# Single-residue swaps in a nanobody against a polymerase beta nucleotidyltransferase domain-containing protein

The starting design is a 116-residue nanobody (VHH) directed at a bacterial polymerase beta nucleotidyltransferase domain-containing protein. All structures and changes in binding described here are predicted, not measured.

Target sequence: MVDKKIVAKVKFFIHKLEKSGLDISSAYFYGSCVSGNAKSHSDIDVAIISKGFTGDIAKDIKTILPALKEADSKIETVRFRPDDFRDENPLVWEIKNKGVRVF

Starting nanobody: EVQLVESGGGLVQAGGSLRLSCAASGSILSILAMGWYRQAPGKQRVVVASIRSDGDTLYSNSVKGRFTISRDNAKNTVYLQMNSLKPEDTAVYYCWLMDSPYTLYWGQGTQVTVSS

A model of the two together, with the target as the first chain:
Amino acid sequence: MVDKKIVAKVKFFIHKLEKSGLDISSAYFYGSCVSGNAKSHSDIDVAIISKGFTGDIAKDIKTILPALKEADSKIETVRFRPDDFRDENPLVWEIKNKGVRVF
Amino acid sequence: EVQLVESGGGLVQAGGSLRLSCAASGSILSILAMGWYRQAPGKQRVVVASIRSDGDTLYSNSVKGRFTISRDNAKNTVYLQMNSLKPEDTAVYYCWLMDSPYTLYWGQGTQVTVSS
């Protein structure tokens, strides 16, 4: 389903996040790369669940930015604390039901 | 911004049917998905159904086989056909829309009451 080159890029990114000390509970591909609608300019949409995230967008982006710069600039993230990764959020429900787990 | 307007709610006897509609308007970029959640009195808002831009659908187990979600892409409208209604289906039904890249909008809700 998901292109092997894309999987390798995201696994590298996740490895770098773990090496930097981020405790990752799970990660998923979602959006166009799992639906078969991906185009050559499409972003790689990855959901990352970690208790190391604060819920503050600016802080959490700073946490992942070094690993993102080493990986591929096409990776776009949504970040969740485990407590916020709940079905009451339609995005979370879509990720759990239609996404592809990568970690 | 984006506005969602629900309609079609009301009072119905158990075993009956209702059809909800939700029309989206405003500065929509590209609808990724639309759907319905519901909230019974004193309860958390819970999933009912969703439909993606490619037509793929998802249903909660409590409504599967009784409810059908559909959409009219030309009108940016989602529908929820609710058949074989039960008192347990009594809730405020909220439409939602996920616009690119992943912006979530909610409607104001429409009351559905199923009498025994």
């Amino acid at each position: 389903m998901v292109d092997k080159k894309i999987v390798a890029k995201v696994k590298f990114f996740i490895h770098k996040l773990e090496k930097s000390g981020l405790d990752i509970s799970s990660a998923y591909f979602y959006g166009s790369c799992v639906s078969g609608n991906a185009k050559s300019h499409s972003d790689i949409d990855v959901a990352i669940i970690s208790k190391g995230f604060t819920g503050d967008i600016a802080k959490d982006i700073k946490t992942i930015l070094p690993a993102l710069k080493e990986a591929d600039s096409k990776i776009e993230t949504v970040r969740f604390r485990p407590d916020d990764f709940r079905d009451e959020n339609p995005l979370v429900w879509e990720i759990k039901n239609k996404g592809v787990r990568v970690f | 911004e984006v506005q969602l307007v629900e309609s079609g709610g009301g009072l119905v006897q158990a075993g009956g049917s209702l059809r909800l509609s939700c029309a989206a308007s405003g500065s929509i970029l590209s609808i990724l998905a639309m759907g319905w959640y519901r909230q019974a009195p004193g309860k958390q808002r819970v999933v009912v159904a969703s439909i993606r831009s490619d037509g793929d659908t998802l249903y909660s187990n409590s409504v599967k086989g009784r409810f059908t979600i559909s959409r009219d892409n030309a009108k940016n409208t989602v529908y929820l056909q609710m058949n074989s209604l039960k008192p347990e289906d009594t809730a405020v039904y909220y439409c939602w829309l996920m616009d690119s890249p992943y912006t979530l909008y909610w409607g104001q809700g429409t009351q559905v009451t199923v009498s025994s």

Numbering runs sequentially along each chain rather than following an antibody scheme. The nanobody sits on a helical stretch of the target around Pro90, which is surrounded by binder Tyr37 and Trp106 from the framework and Trp96, Met98 and Leu104 from CDR3. Binder Val47, Ser50 and Leu58 lie against target Trp93, and binder Asp56 pairs with target Lys98. In CDR3, Tyr102 reaches target Tyr30, Asp45 and Leu91.

Each mutant carries one swap made on the reference, the best design up to that point, and is compared with it.

## p.Arg52Lys

With p.Arg52Lys, the binder is predicted to hold the target less firmly. Arg52, in CDR2, only grazes target Ser35, Glu94 and Lys98, and the lysine mutant has no reliable pose. Since the charge is conserved, arginine's reach or broad hydrogen-bonding group may be what matters. Arg52 stays.

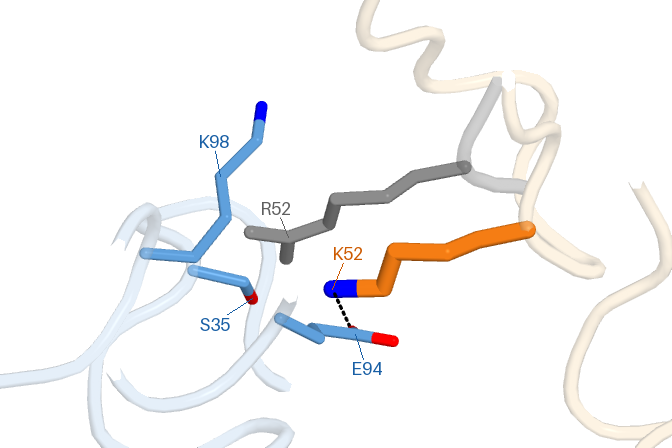
The p.Arg52Lys swap beside target Ser35, Glu94 and Lys98, with the old side chain gray, the new one orange and target residues blue. Here and below, any dashes link polar atoms that lie close in one sampled model; the text counts only contacts that most of the models share.

## p.Leu104Asp

In the p.Leu104Asp variant, the modelled interaction is weakened. Leu104, in CDR3, rests on target Pro90, whereas the aspartate mutant cannot be placed with confidence. A carboxylate is probably a poor partner for the nonpolar proline ring, and the swap is dropped.

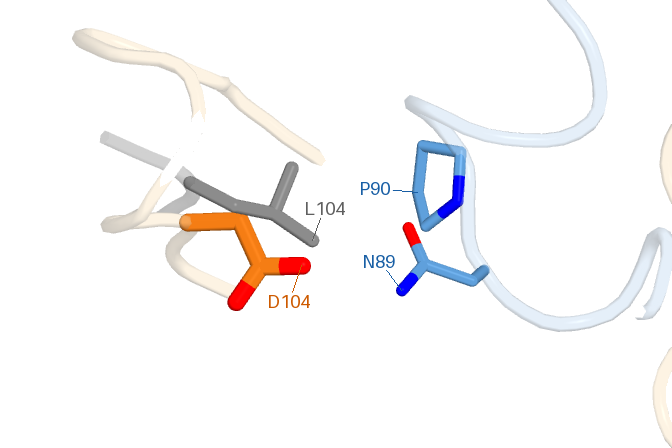
The p.Leu104Asp swap with target Asn89 and Pro90.

## p.Leu29Ser

Predicted affinity improves greatly with p.Leu29Ser, and this mutant becomes the reference. Neither side chain at this CDR1 position makes steady contact with the target, but the interface shifts elsewhere. Binder Arg52 forms a salt bridge with target Glu94, which loses its hydrogen bond to binder Ser50, and the backbone of binder Thr57 bonds to target Lys98. Binder Tyr102 leaves target Tyr30 and Asp45 for target Ile57. The effect appears indirect, perhaps arising from how CDR1 settles.

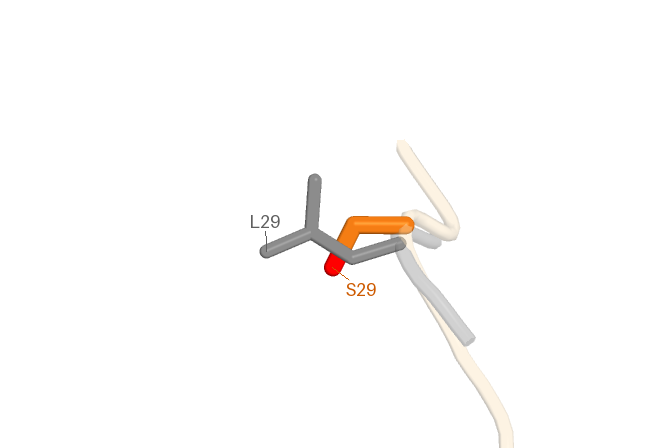
The p.Leu29Ser swap, with the old binder laid onto the new pose and no target residue close enough to draw.

## p.Ser29Phe

Mutant p.Ser29Phe shows diminished binding in the prediction, so Ser29 is kept. Phenylalanine, like serine, makes no lasting contact, leaving the result without a direct explanation. Serine outperforms both leucine and phenylalanine, which suggests that this loop position prefers a small or polar residue.

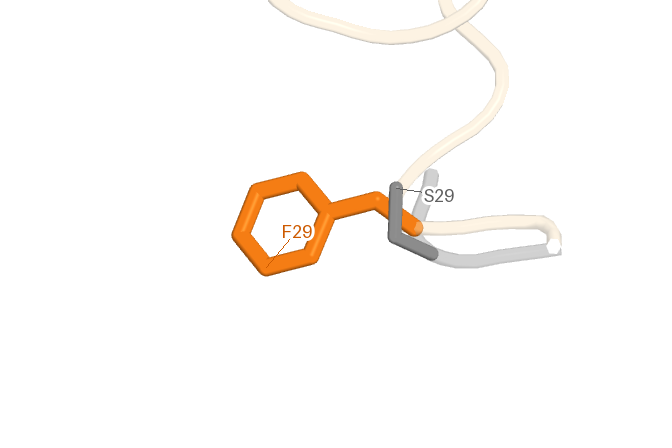
The p.Ser29Phe swap, with the old binder superposed on the new pose and no target residue in range.

## p.Trp96Tyr

For p.Trp96Tyr, computed binding is about unchanged. Both residues lie against target Pro90 from the base of CDR3, so either aromatic ring seems to give the proline an adequate surface. The reference retains Trp96.

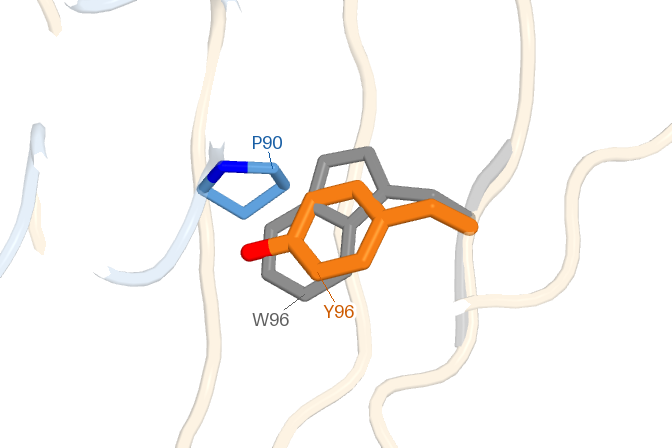
The p.Trp96Tyr swap with target Pro90.

## p.Asp56Pro

With p.Asp56Pro, the binder is expected to hold the target far less firmly. Asp56, in CDR2, forms a salt bridge with target Lys98, and the mutant yields no dependable pose. Proline removes the charge and also constrains the backbone, and either could be responsible. Asp56 stays.

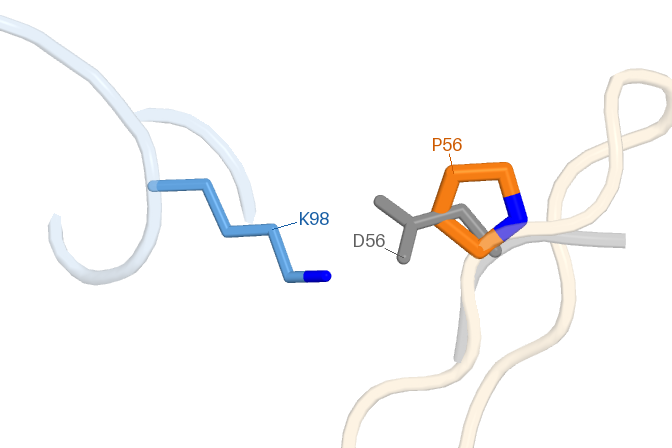
The p.Asp56Pro swap with target Lys98, the variant laid onto the earlier design's pose.

## p.Leu58Phe

In the p.Leu58Phe variant, the predicted interaction is much weakened. Leu58, in CDR2, nestles against target Trp93, Asn97 and Lys98, while the phenylalanine mutant has no trustworthy pose. The ring is also hydrophobic, so its size or flat shape is the likelier problem. The swap is discarded.

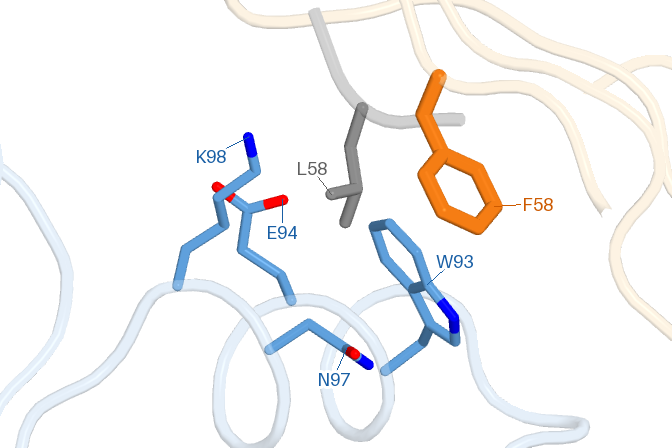
The p.Leu58Phe swap with target Trp93, Glu94, Asn97 and Lys98.

## p.Ser100Thr

Predicted affinity is essentially retained with p.Ser100Thr. Neither residue at this CDR3 position consistently touches the target, and the added methyl group seems to matter little. The reference keeps Ser100.

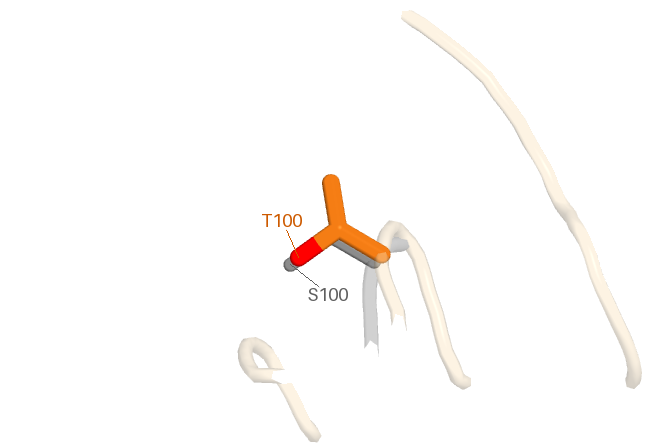
The p.Ser100Thr swap, with no target residue near enough to show.

## p.Leu58His

Mutant p.Leu58His has sharply diminished binding in the model and is set aside. Histidine keeps leucine's contact with target Trp93 but loses Asn97 and Lys98. The backbone bond from binder Thr57 to Lys98 also goes, as does the packing of binder Tyr102 on target Ile57 and Val78. A ring here may unseat the wider interface.

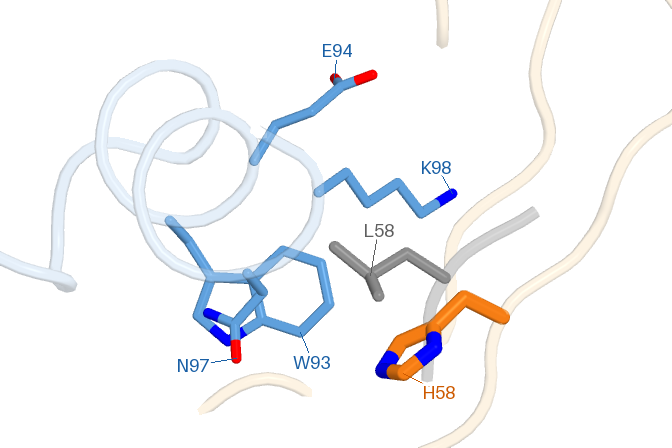
The p.Leu58His swap with target Trp93, Glu94, Asn97 and Lys98.

## p.Tyr102Leu

For p.Tyr102Leu, computed binding is far weaker. In the reference, this CDR3 tyrosine packs on target Ile57 and Val78 and hydrogen-bonds to Arg79 and the Thr77 backbone. Leucine lies against target Tyr30 and Leu91 instead, and binder Thr57 loses its bond to target Lys98. The site appears to need tyrosine's reach and hydroxyl, so Tyr102 stays.

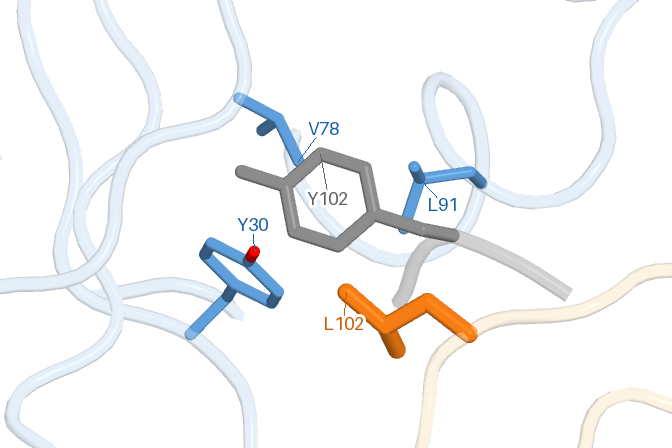
The p.Tyr102Leu swap with target Tyr30, Val78 and Leu91, the old binder laid onto the new pose.

## p.Ala33Met

With p.Ala33Met, the binder is predicted to hold the target more firmly, and the swap is carried forward. Ala33, in CDR1, has no steady contact, whereas methionine reaches target Glu94, plausibly filling a gap with its flexible chain. Binder Leu58 also gains Glu94, and binder Val47 meets target Pro90 as Trp106 leaves it. Binder Tyr37 stops packing on target Glu88 and moves its hydrogen bond from the Asp87 backbone to that of Glu88.

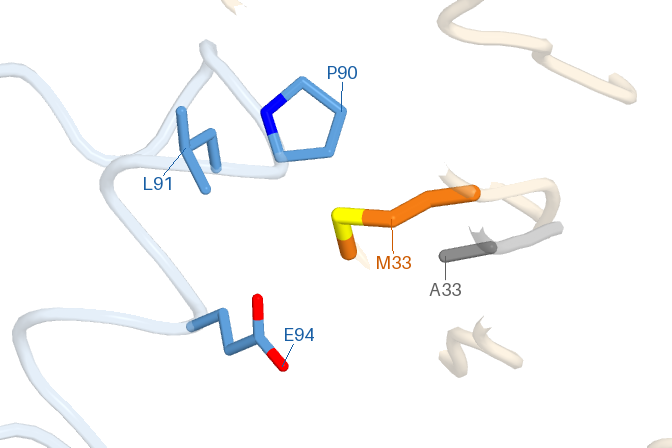
The p.Ala33Met swap with target Pro90, Leu91 and Glu94.

## p.Leu58Tyr

In the p.Leu58Tyr variant, the modelled interaction is weakened. Tyrosine keeps target Glu94 and Lys98 but gives up Trp93 and Asn97. Binder Met33 loses Glu94, Val47 loses Pro90, and Tyr37 returns to the target's Asp87 backbone. As with phenylalanine and histidine, a ring seems to fit this surface less well than branched leucine, which is retained.

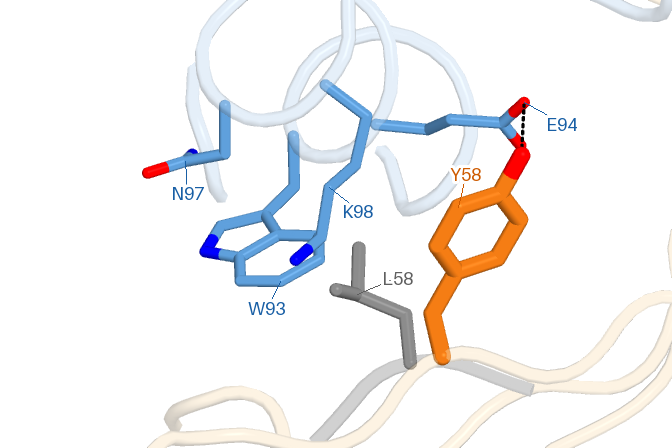
The p.Leu58Tyr swap with target Trp93, Glu94, Asn97 and Lys98.

## p.Tyr59His

Predicted affinity stays about level with p.Tyr59His. Both side chains at this CDR2 position merely brush target Trp93, so there is probably little to gain or lose. The reference is unchanged.

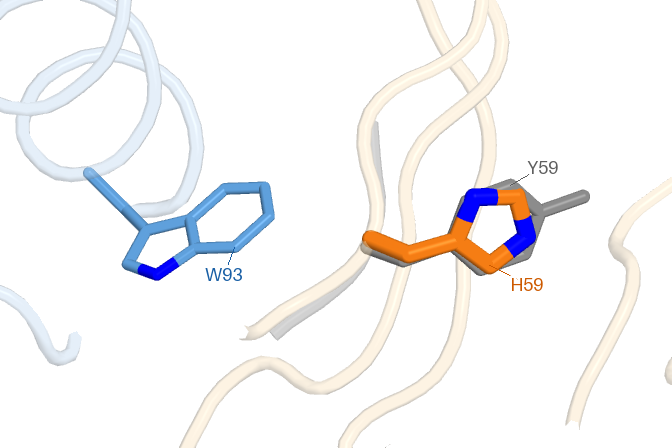
The p.Tyr59His swap with target Trp93.

## p.Arg52Gly

Mutant p.Arg52Gly shows greatly diminished binding in the prediction. Arg52 packs against target Glu94 and forms a salt bridge with it, and glycine does neither. Binder Ser50 regains its hydrogen bond to Glu94, apparently a poor substitute. Together with the lysine result, this points to a need for arginine itself, and Arg52 stays.

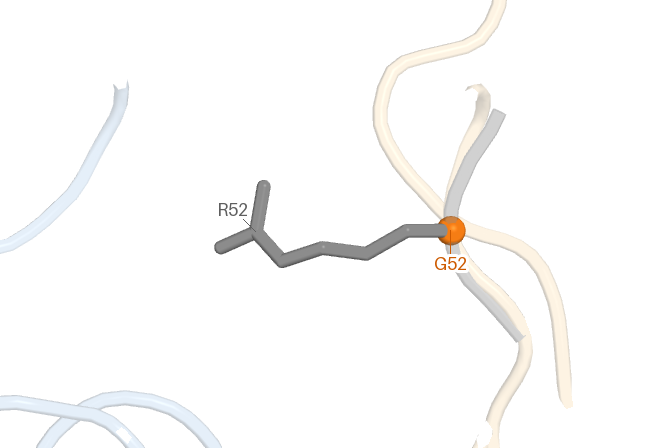
The p.Arg52Gly swap, with the old binder superposed on the new pose and no target residue within drawing distance.

## p.Tyr102Leu on the Met33 background

For p.Tyr102Leu on this newer reference, computed binding is weaker. Tyrosine packs on target Ile57 and Val78 and bonds to Arg79, including its backbone, while leucine touches only Leu91. Binder Met33 gains target Leu91, but Val47 and Met98 both lose target Pro90. A purely nonpolar side chain again seems unable to anchor this edge, and the swap is dropped.

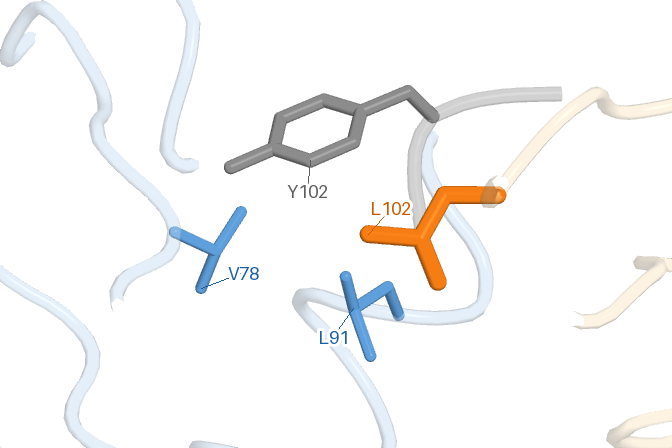
The p.Tyr102Leu swap with target Val78 and Leu91, the old binder laid onto the new pose.

## p.Ser53Pro

With p.Ser53Pro, the binder is expected to hold the target more firmly, making this the new reference. Neither residue at this CDR2 position has a steady target contact. Binder Met33 gains target Leu91, while Arg52 stops packing on target Glu94 but keeps the salt bridge. Proline may stiffen the loop in a useful shape, although the contacts do not establish this.

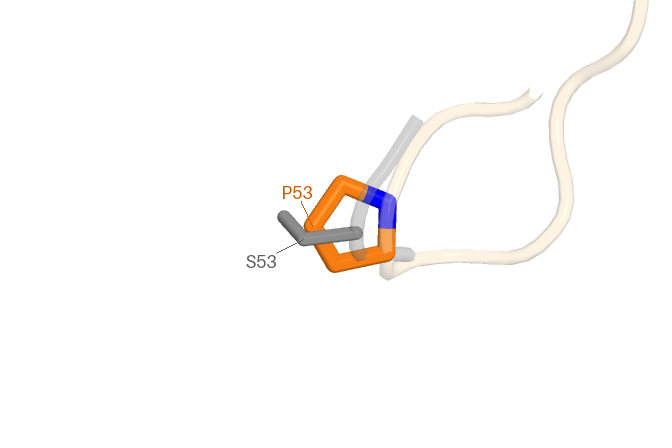
The p.Ser53Pro swap, with no target residue close enough to draw.

## p.Met33Tyr

In the p.Met33Tyr variant, the predicted interaction is much weakened. Methionine spans target Leu91 and Glu94, whereas tyrosine keeps only Glu94. Binder Tyr37 loses its bond to the target's Glu88 backbone, and binder Met98 leaves target Pro90. Relief of a like-charge approach between binder Asp56 and target Glu94 does not compensate. Alanine thus seems too short here and tyrosine too bulky, and Met33 is kept.

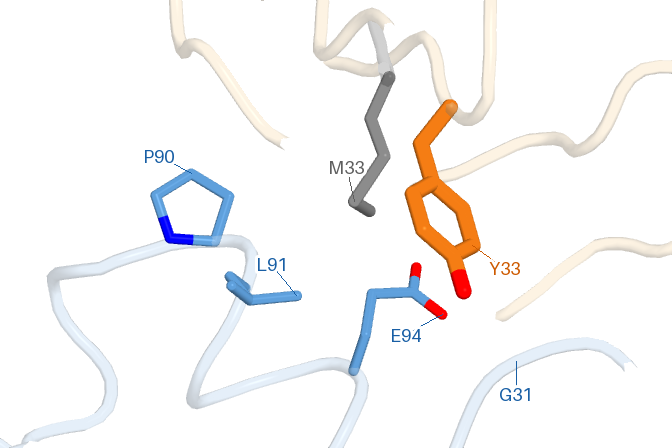
The p.Met33Tyr swap with target Gly31, Pro90, Leu91 and Glu94.

## p.Pro101Ala

Predicted affinity falls with p.Pro101Ala. Pro101, in CDR3, rests on target Val78 and Leu91, and alanine holds neither. Neighbouring Tyr102 loses target Ile57 and its bond to the Arg79 backbone, despite a new salt bridge elsewhere between binder Arg45 and target Glu88. Proline probably both supplies packing and positions Tyr102, and it stays.

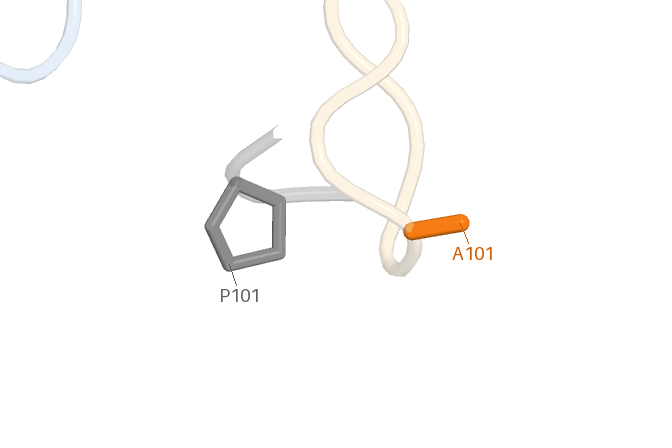
The p.Pro101Ala swap, with the old binder laid onto the new pose and no target residue in range.

## p.Thr57Lys

Mutant p.Thr57Lys roughly preserves predicted binding. This CDR2 position hydrogen-bonds to target Lys98 through its backbone with either residue, which likely explains the tolerance. The reference keeps Thr57.

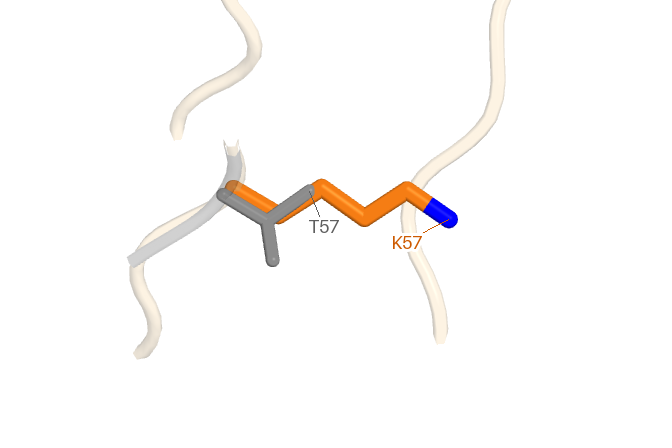
The p.Thr57Lys swap, with no target residue near enough to show.

## Final design

The best design is p.Leu29Ser/p.Ala33Met/p.Ser53Pro. It is predicted to bind far better than the starting nanobody, and its interface is modelled with confidence.

Final nanobody: EVQLVESGGGLVQAGGSLRLSCAASGSISSILMMGWYRQAPGKQRVVVASIRPDGDTLYSNSVKGRFTISRDNAKNTVYLQMNSLKPEDTAVYYCWLMDSPYTLYWGQGTQVTVSS

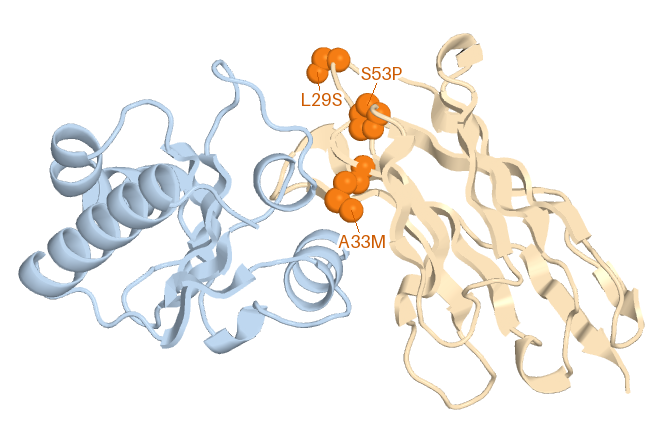
The whole final complex, with the target pale blue, the binder pale orange and side chains that differ from the start as orange spheres.

## What the target wants from a binder

The predictions favor nonpolar cover for target Pro90, Leu91 and Trp93, supplied by binder Met33, Tyr37, Val47, Leu58, Trp96, Met98, Pro101 and Leu104. Shape appears to matter: flexible methionine suits binder position 33 and branched leucine suits 58, while either tryptophan or tyrosine serves at 96.

Around this patch, they favor binder Arg52 paired with target Glu94, binder Asp56 paired with target Lys98, and binder Tyr102 set against target Ile57, Val78 and Arg79. Away from direct contact, Ser29 and Pro53 are preferred, possibly for their effects on loop shape. Binder positions 57, 59 and 100 tolerate the swaps tested.

The predictions argue against aromatic rings at binder positions 33 and 58, large hydrophobic residues at 29, aspartate at 104 and proline at 56, and against replacing Arg52, Pro101 or Tyr102 with smaller side chains.